The target is the 4,5-DOPA dioxygenase extradiol of Seleniivibrio, and the starting design is a 65-residue minibinder with three strands and a helix.

Target sequence: MKTPVLFVGHGSPMNITLDNEFTGSLKELGKTLPKPKAIGIFSAHWQTQGIKVHCADRAKQIYDFFGFPDELYQVTYNPAGASAYGKKAAELLGGKCDSSWGNDHAAWSVLMHMYPEADIPVFYISSDMAAEYQTLLETSAKLKPLREDGVLFIGSGNIVHNLRNADFYNMDAKPLPRATEFDTAIKGAIMSGLSSRICDIAQYGECAKFAVPTRDHYIPFIMACGLRDKNDRVSFPCEIFQNASISMRSVMFS

Starting design: MKVYIVDVKVKNIVLRVVPVVDGGKIIQMIIKMIENEEPYDSVSVEEIVEAALEEVEEEERRRRR

The two are predicted to dock like this:
């Protein structure tokens, strides 16, 4: 059974305990999508030279943040590892199995809302910081056989991720014009189906520099886009901003 | 309140961190893994915070030049 592909703009750790449009969209996805055999997460929080895959039977839950409310550190989410699928993914990607990192909040902050029972096995894929976007897109396309075999791939990052200009006190702050400009350009690029329009972000000028000051949260989006099939429909389960400069845009290819 | 993006090395692990500084103290921080010769749990959050403060202070010295 062929699965959809999902990209999720995971945003702030505060979303772990919040009930809002973004977290509601995740709960709705978990209720409506057919249950997959396993989940593969592309994490913005695991940055490597060359692709790494967490292939073990368990991945340690990581609280990769400091100074947040104590409630967030009380949340547990410990699905089984999808070791057989993880090993196959590593082979297809030309990557290596690695267990030095784990189930970081880019993964569990999303999955806890989608699949609160933690009953679906998960494997984790790093953001390869050495590769160009076009190469990453082509490499992730090699995972398409696993879509056919019931693996749900989720890229977890943010299309607009400007922490320097974020309003940490007001999650509902009005989005900054450059954040909106880039997010709108990328929405159009997604609808076009043209890989150059999502990979060559320099074409969008200063708003791209504002929106993507570092590559780490954009790479999971690229990896998700590489898994898109020609006949997939495009939908956007969430289209909001948080903290003025973080796009929470979710994208589904199905 | 001021936001930084800095890389820190603690033991054999390199992390990219995003400290939020107010009143000379880190009040929040996001942590991302970059380089790993050891498991993440071999380092403490206190060690990471100390390393991050050193990098923030170095960046402030550069800005004053």
């Amino acid at each position: 059974m062929k699965t959809p592909v999902l990209f999720v703009g995971h945003g702030s750790p505060m979303n772990i305990t919040l009930d809002n449009e973004f977290t509601g969209s995740l709960k709705e996805l978990g209720k409506t999508l057919p249950k997959p055999k396993a989940i593969g997460i592309f994490s913005a929080h695991w940055q490597t030279q060359g692709i790494k895959v967490h292939c073990a039977d368990r991945a340690k839950q990581i609280y990769d943040f400091f100074g947040f409310p104590d409630e967030l550190y009380q949340v547990t989410y410990n699905p089984a590892g999808a070791s057989a699928y993880g090993k196959k993914a590593a082979e297809l990607l030309g990557g290596k199995c690695d267990s030095s990192w784990g189930n970081d909040h880019a993964a569990w902050s999303v999955l806890m809302h989608m699949y609160p029972e933690a009953d679906i096995p998960v494997f984790y894929i790093s953001s390869d910081m050495a590769a160009e976007y076009q190469t990453l897109l082509e490499t992730s396309a090699k995972l398409k056989p696993l879509r056919e075999d019931g693996v749900l791939f989720i890229g977890s990052g943010n299309i607009v991720h400007n922490l320097r200009n974020a309003d940490f006190y007001n999650m509902d702050a009005k989005p900054l014009p450059r954040a909106t400009e880039f997010d709108t350009a990328i929405k159009g690029a997604i609808m076009s189906g043209l890989s150059s329009r999502i990979c060559d972000i320099a074409q969008y000028g200063e708003c791209a520099k504002f929106a993507v000051p570092t590559r780490d949260h954009y790479i999971p989006f690229i990896m998700a886009c590489g898994l898109r099939d020609k006949n997939d429909r495009v939908s956007f389960p969430c289209e909001i901003f948080q903290n003025a400069s973080i796009s929470m845009r979710s994208v589904m290819f199905s | 309140m001021k936001v930084y993006i800095v890389d820190v090395k603690v033991k054999n692990i390199v992390l990219r961190v995003v400290p939020v500084v107010d009143g000379g103290k880190i009040i929040q921080m996001i942590i991302k893994m970059i380089e790993n010769e050891e498991p993440y749990d071999s380092v403490s959050v206190e060690e990471i915070v100390e390393a991050a403060l050193e990098e923030v202070e170095e960046e402030e010295r550069r800005r004053r030049r």

All structures and binding effects described here are computed predictions, not measurements.

The binder rests mostly against target loops. Its third strand and the following loop make backbone hydrogen bonds with target D64, F66, H45 and Q47, while binder K32 forms a salt bridge with target D216. The first two strands cover target L163, R164 and F168, the helix leans on target F66, and binder Y40 lies against target I62 and W101. Each design mutates the template, meaning the best binder so far, and is compared with it.

## Design 1: I27M+M29L+I34W

Binder I27 grazes target F66 and G67, and its strand neighbour M29 packs against F66 and shares a backbone hydrogen bond with it. In the loop, I34 brushes target Q47 and T48.

Predicted binding is essentially unchanged, so the template stays. M27 and L29 repeat the old contacts, suggesting that these positions tolerate similar hydrophobic side chains. W34 reaches target Q47 and M129, and binder E35 gains a hydrogen bond to target Q49, but the additions bring no net benefit.

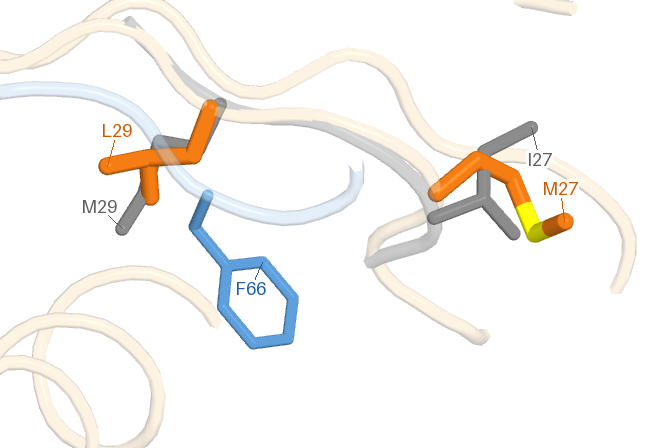
M29L and I27M beside target F66, with old side chains gray, new ones orange and target residues blue. The close-ups each come from a single predicted structure, whose polar contacts are dashed; the description keeps to bonds found in a majority of the models.

## Design 2: M1A+R16P+E59Q

The binder's terminal M1 rests on target Y169. R16, in the second strand, lightly touches target Q47 and T214, and the helix residue E59 skims target R164.

The predicted loss is large, and no reliable binding position emerges. Proline removes a backbone NH and may disrupt the strand, while alanine offers an aromatic ring little surface, but neither effect is isolated.

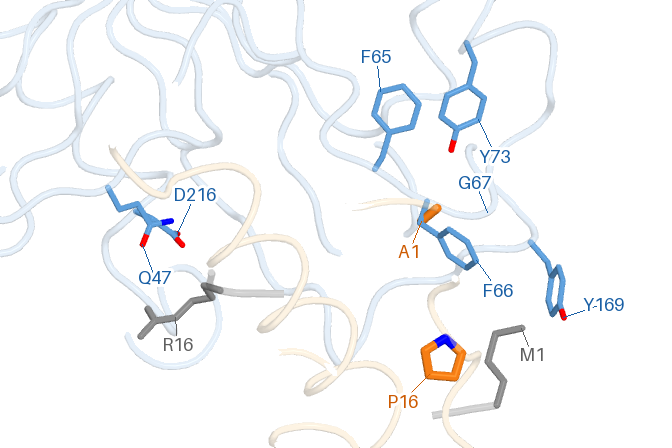
M1A and R16P overlaid on the template's pose, near target Q47, Y169 and D216.

## Design 3: V18L+I26L+E59F

Binder V18, in the second strand, contacts target L163, and I26, in the third, contacts target F66. E59 sits at the edge of target R164.

Predicted binding is far weaker, with the binder's placement uncertain. Both leucines replace β-branched residues, which favor strands, and F59 exposes a hydrophobic ring in place of a charge. Any of these could contribute.

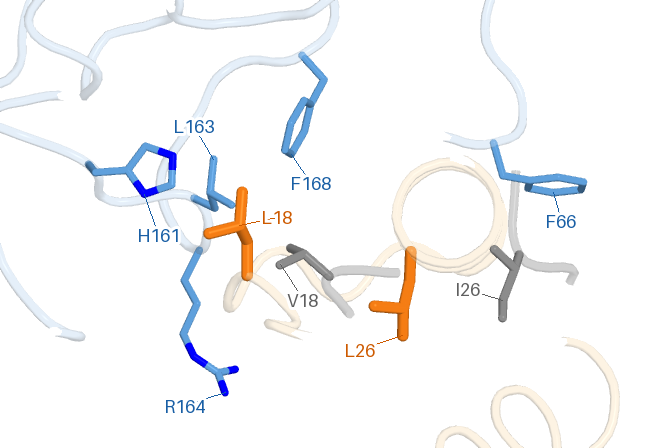
V18L and I26L overlaid on the template's pose, near target F66 and L163.

## Design 4: I34L+N36D+V49F

In the binder's loop, I34 has only slight contact with target Q47 and T48, while N36 hydrogen-bonds to target D98 and S100. V49 packs from the helix onto target F66.

This brings a large predicted loss and no dependable model of the complex. D36 would put a negative charge beside target D98, and F49 may be too bulky for its place.

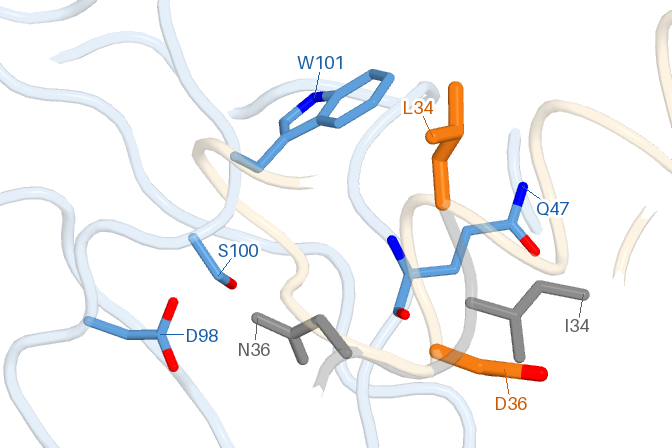
N36D and I34L overlaid on the template's pose, near target Q47, D98 and S100.

## Design 5: V3D+V20F+V49F

These binder valines all meet hydrophobic surface. V3, in the first strand, sits against target L163, R164 and F168, V20 against target F168, and V49 against target F66.

Predicted binding falls sharply, and the binder has no settled position. Burying aspartate in a largely nonpolar patch is probably costly, even with an arginine nearby, and the phenylalanines may crowd their neighbours. V49F again accompanies a loss, though its own share is unknown.

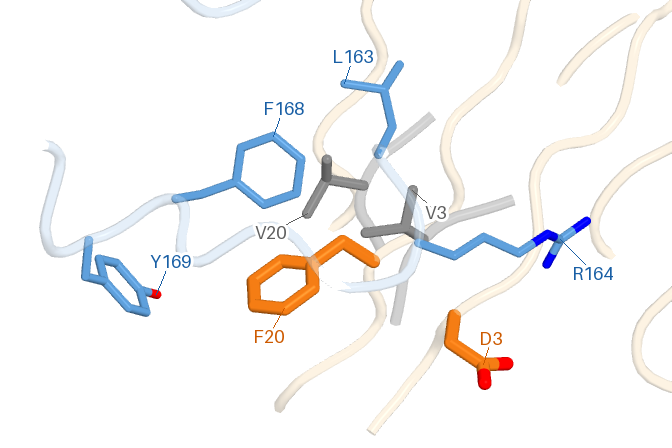
V3D and V20F overlaid on the template's pose, near target L163, R164 and F168.

## Design 6: R16M+I30K+R63L

Binder R16 brushes target Q47 and T214, and I30, in the third strand, packs against target P13 and F68. R63, at the helix's end, lies near the like-charged target R164.

The result is a predicted loss. K30 keeps P13 but gives up F68, M16 only grazes target Q47 and D216, and L63 makes no lasting contact. Lysine's poor match to a hydrophobic site may outweigh any relief from charge repulsion at position 63.

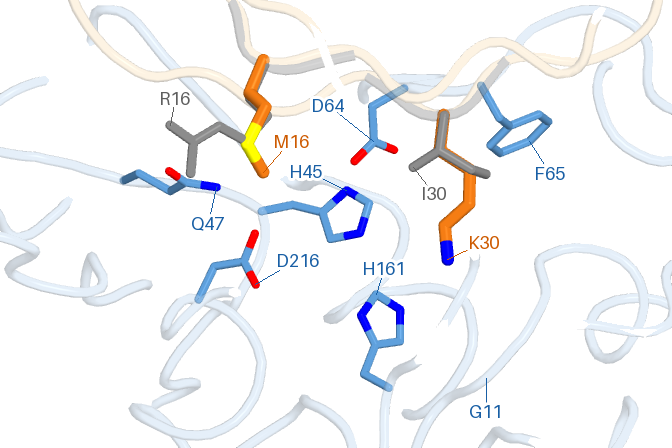
I30K and R16M among target H45, Q47, D64, F65 and D216.

## Design 7: K32N

Binder K32 closes the third strand, lying against target H45 and H217 and pairing with target D216.

Predicted binding is much weaker, and the complex can no longer be modelled with confidence. Asparagine is shorter and neutral, so it probably supplies neither the salt bridge nor the same packing along the histidines.

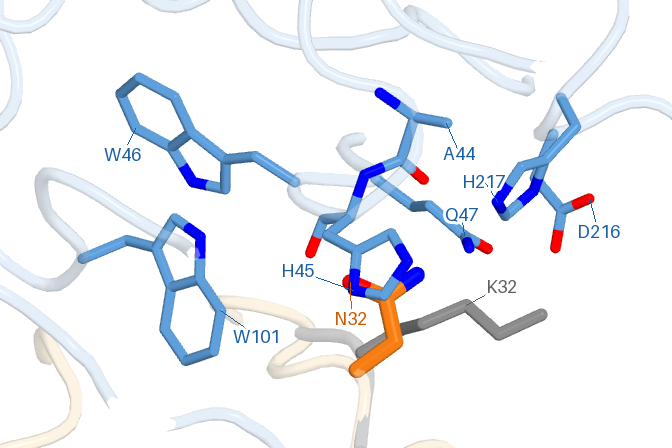
K32N overlaid on the template's pose, near target H45, D216 and H217.

## Design 8: V20I

Binder V20 projects from the second strand onto target F168.

This mutation gives a predicted gain and becomes part of the template. I20 still contacts F168, and binder Q28 now also packs against target G67. The extra carbon plausibly improves the fit while preserving the β-branching that suits a strand.

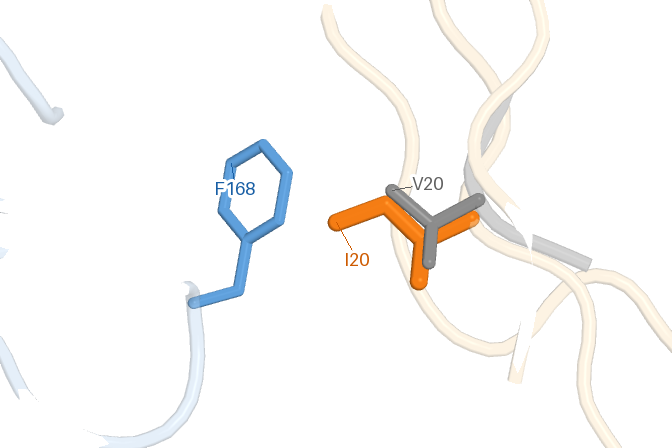
V20I beside target F168.

## Design 9: I30V

Binder I30 nestles against target P13 and F68.

Predicted binding is weaker. V30 is near both, and near target H45, D64, F65 and H105, but packs firmly against none. Taken with the lysine variant, this suggests that the site needs both hydrophobicity and isoleucine's reach.

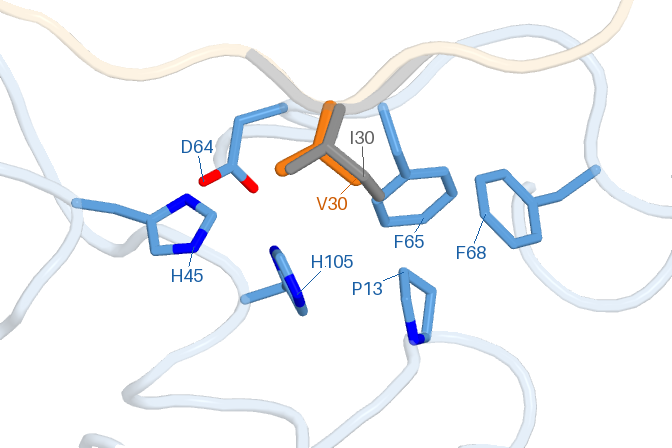
I30V surrounded by target P13, H45, D64, F65, F68 and H105.

## Design 10: Y40F

The binder's loop residue Y40 packs against target I62 and W101, and its backbone hydrogen-bonds with that of target S100.

A large predicted loss follows, leaving the binder's placement unresolved. Only the hydroxyl is removed, and the contacts do not explain why it matters. It may help organize the binder's own loop.

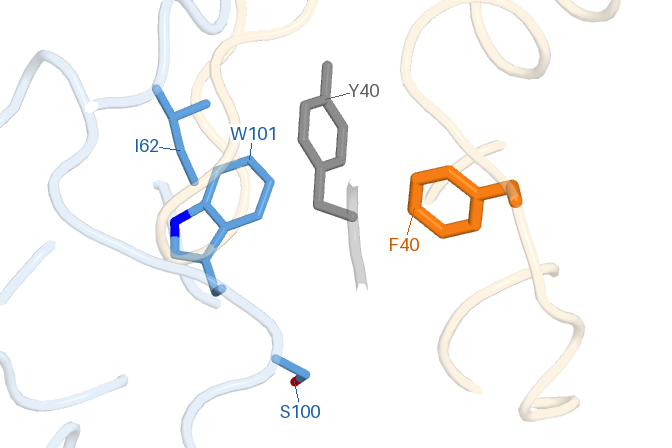
Y40F overlaid on the template's pose, near target I62, S100 and W101.

## Design 11: D22R+M33G+I34A

Binder D22, in the second strand, has no regular target partner. M33 packs against target W46 and W101 and makes backbone hydrogen bonds with target H45 and Q47. I34 skims target Q47 and T48.

Predicted binding is stronger, and all three mutations carry forward. R22 hydrogen-bonds to target Y169, G33 keeps the backbone bonds while giving up the tryptophan packing, and A34 stays peripheral. Binder E35 adds a backbone bond with target Q47 and binder M1 reaches target F168, although binder N36 loosens from target S100. Arginine's reach, a less crowded loop, or both could be responsible.

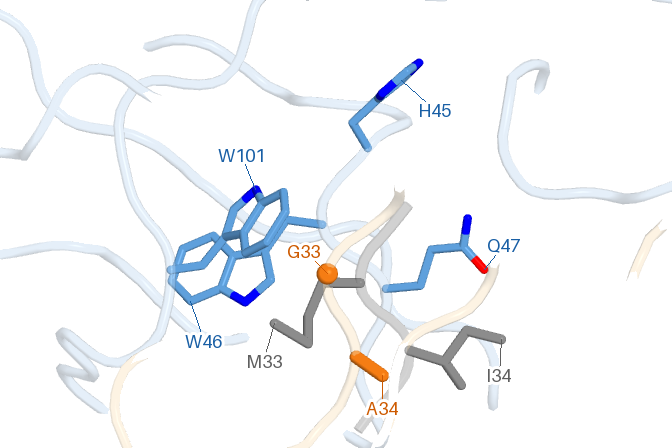
M33G and I34A beside target H45, W46, Q47 and W101.

## Design 12: I5W

In the current template, binder I5 extends from the first strand but only grazes target R164 and T214.

The mutation yields a predicted gain and joins the template. W5 packs against both residues, probably because the broad indole spans the gap and offers a good surface for arginine. This appears to outweigh reduced contact from binder V18 to target L163, and from binder K32 and E35 to target Q47.

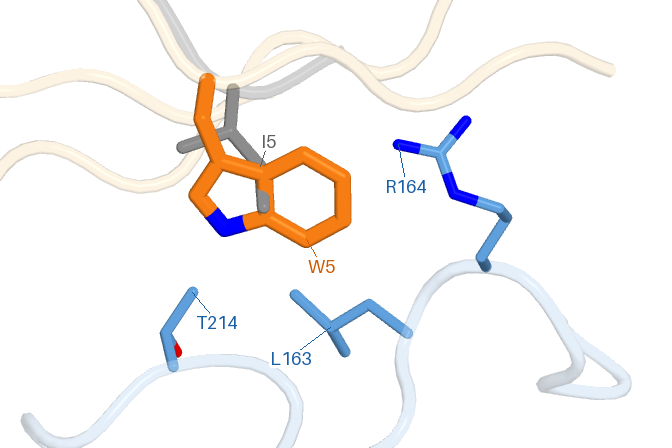
I5W beside target L163, R164 and T214.

## Design 13: W5I+V18L+I30V

Binder W5 lies against target R164 and T214, V18 just reaches target L163, and I30 contacts target P13 and F68.

Predicted binding drops steeply. L18 gains packing against L163, but I5 and V30 make only glancing contacts, and binder R16 loses the packing and hydrogen bond it now has with target Q47. The result fits the separate comparisons at positions 5 and 30, where the larger residue is favored.

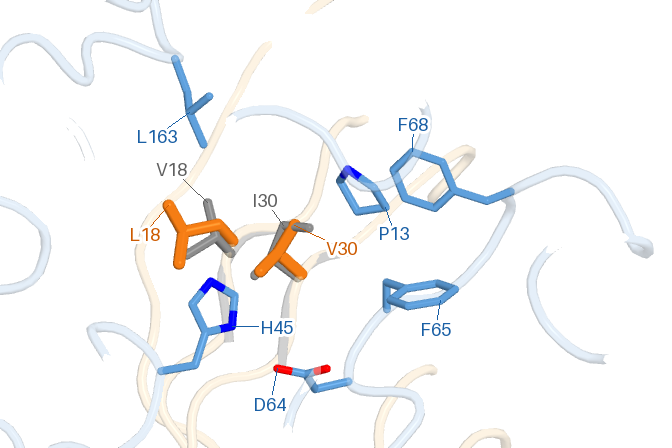
I30V and V18L with target P13, H45, F68 and L163.

## Design 14: K32E

Binder K32 rests on target H45 and holds its salt bridge to target D216.

The charge reversal causes a large predicted loss. E32 hydrogen-bonds to target Q47 but sits near the negative D216. Binder I30 also leaves target P13, and binder R16 leaves Q47. Since neutral asparagine fares badly too, the missing lysine probably matters beyond any added repulsion.

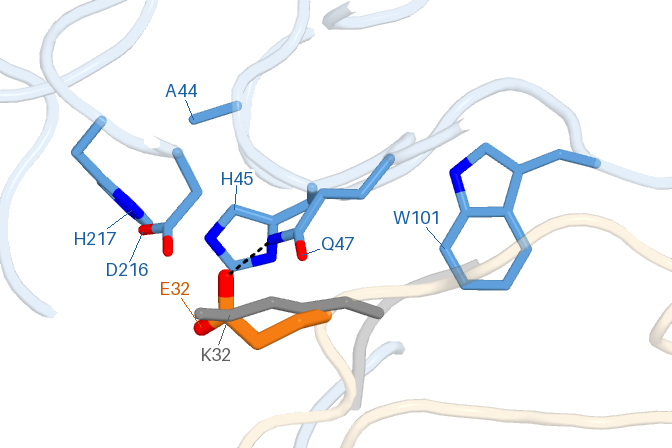
K32E near target H45, Q47, D216 and H217.

## Design 15: E35Q

The binder's loop residue E35 forms a salt bridge with target K52 and a hydrogen bond to the backbone of target Q49.

Predicted binding is far weaker. Q35 makes neither bond, and binder W5 and R16 lose contact with target T214 and Q47, respectively. Glutamine is nearly the same size as glutamate, so the negative charge is probably what secures this loop.

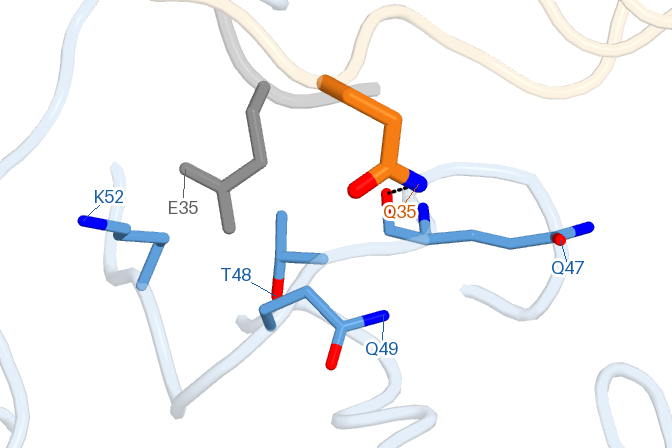
E35Q near target Q47, T48, Q49 and K52.

## Design 16: V18L+N36P+Y40F

Binder V18 is in slight contact with target L163. N36 and Y40 both hydrogen-bond through their backbones to target S100, and Y40 also packs against target I62 and W101.

The combination produces a large predicted loss. Locally little seems amiss: L18 packs against L163, P36 keeps its bond, and F40 retains tyrosine's contacts. Elsewhere, binder W5 slips off target R164 and binder R16 off target Q47, hinting at a wider shift. Y40F is already costly alone, so the other mutations need not be the cause.

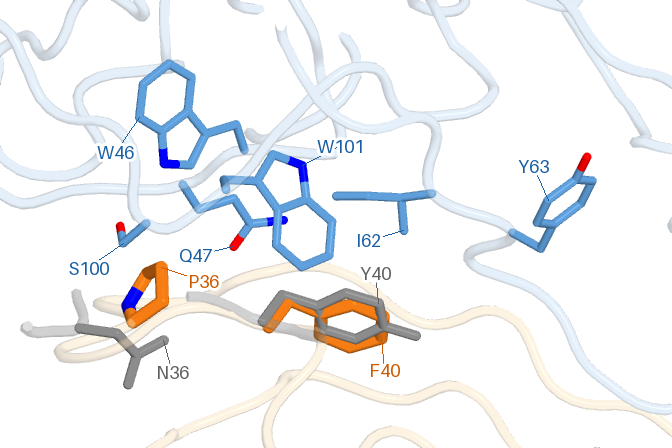
Y40F and N36P near target I62, S100 and W101.

## Design 17: G33D+E35Q+E38Q

Along the binder's loop, G33 makes backbone bonds with target H45 and Q47, E35 engages target Q49 and K52, and E38 brushes target S100.

Predicted binding is again much weaker. D33 keeps the backbone bonds and adds contacts with target W46 and W101, while Q38 remains marginal. Q35 touches target Q47 and Q49 but lacks the salt bridge, and binder R16 loses Q47. E35Q could account for the loss, leaving the effect of D33 unclear.

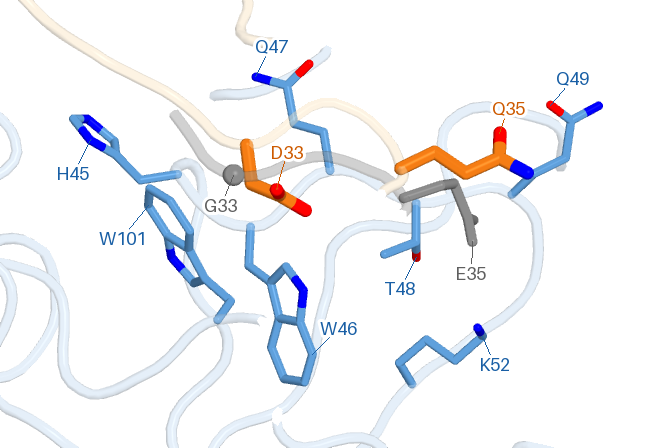
G33D and E35Q near target W46, Q47, Q49, K52 and W101.

## The resulting binder

The best overall is design 12, which carries I5W+V20I+D22R+M33G+I34A. Its predicted binding is far stronger than the starting design's, and its interface is modelled with confidence.

Final design: MKVYWVDVKVKNIVLRVVPIVRGGKIIQMIIKGAENEEPYDSVSVEEIVEAALEEVEEEERRRRR

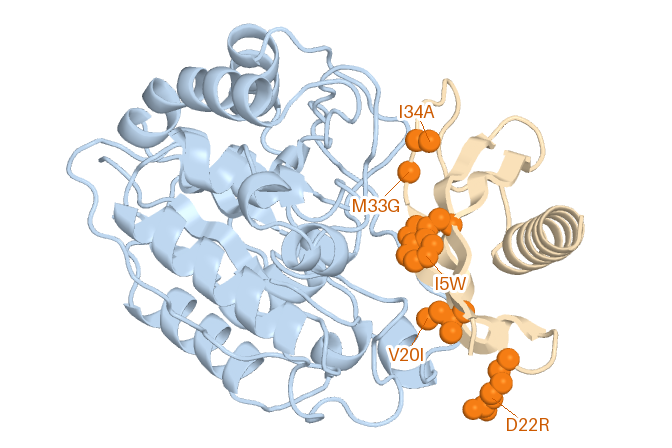
The final complex, with the target pale blue, the binder pale orange and side chains that differ from the start as orange spheres.

## What this target wants

The predictions favor a binder whose third strand and following loop pair with the target backbone at D64, F66, H45 and Q47, flanked by well-fitted hydrophobic side chains. Single mutations support tryptophan at binder position 5 against target R164 and T214, isoleucine at 20 against target F168, and isoleucine at 30 against target P13 and F68. They also favor tyrosine at 40, beside target I62 and W101, and complementary charges: binder K32 for target D216 and binder E35 for target K52.

Binder R22, G33 and A34 are supported only as a group. Hydrophobic residues at binder positions 3, 26, 29 and 49 cover the target's F168 and F66 patches, though none is tested alone. Binder R16's contact with target Q47 is worth watching, since it disappears in several designs with weaker predicted binding.

The predictions argue against shortening I30, removing the Y40 hydroxyl, or giving up the charge at binder position 32 or 35. With less certainty, they discourage charges in the hydrophobic patches, proline in a strand, leucine at binder position 18 and phenylalanine at 49. New contacts do not reliably make up for losing an established one.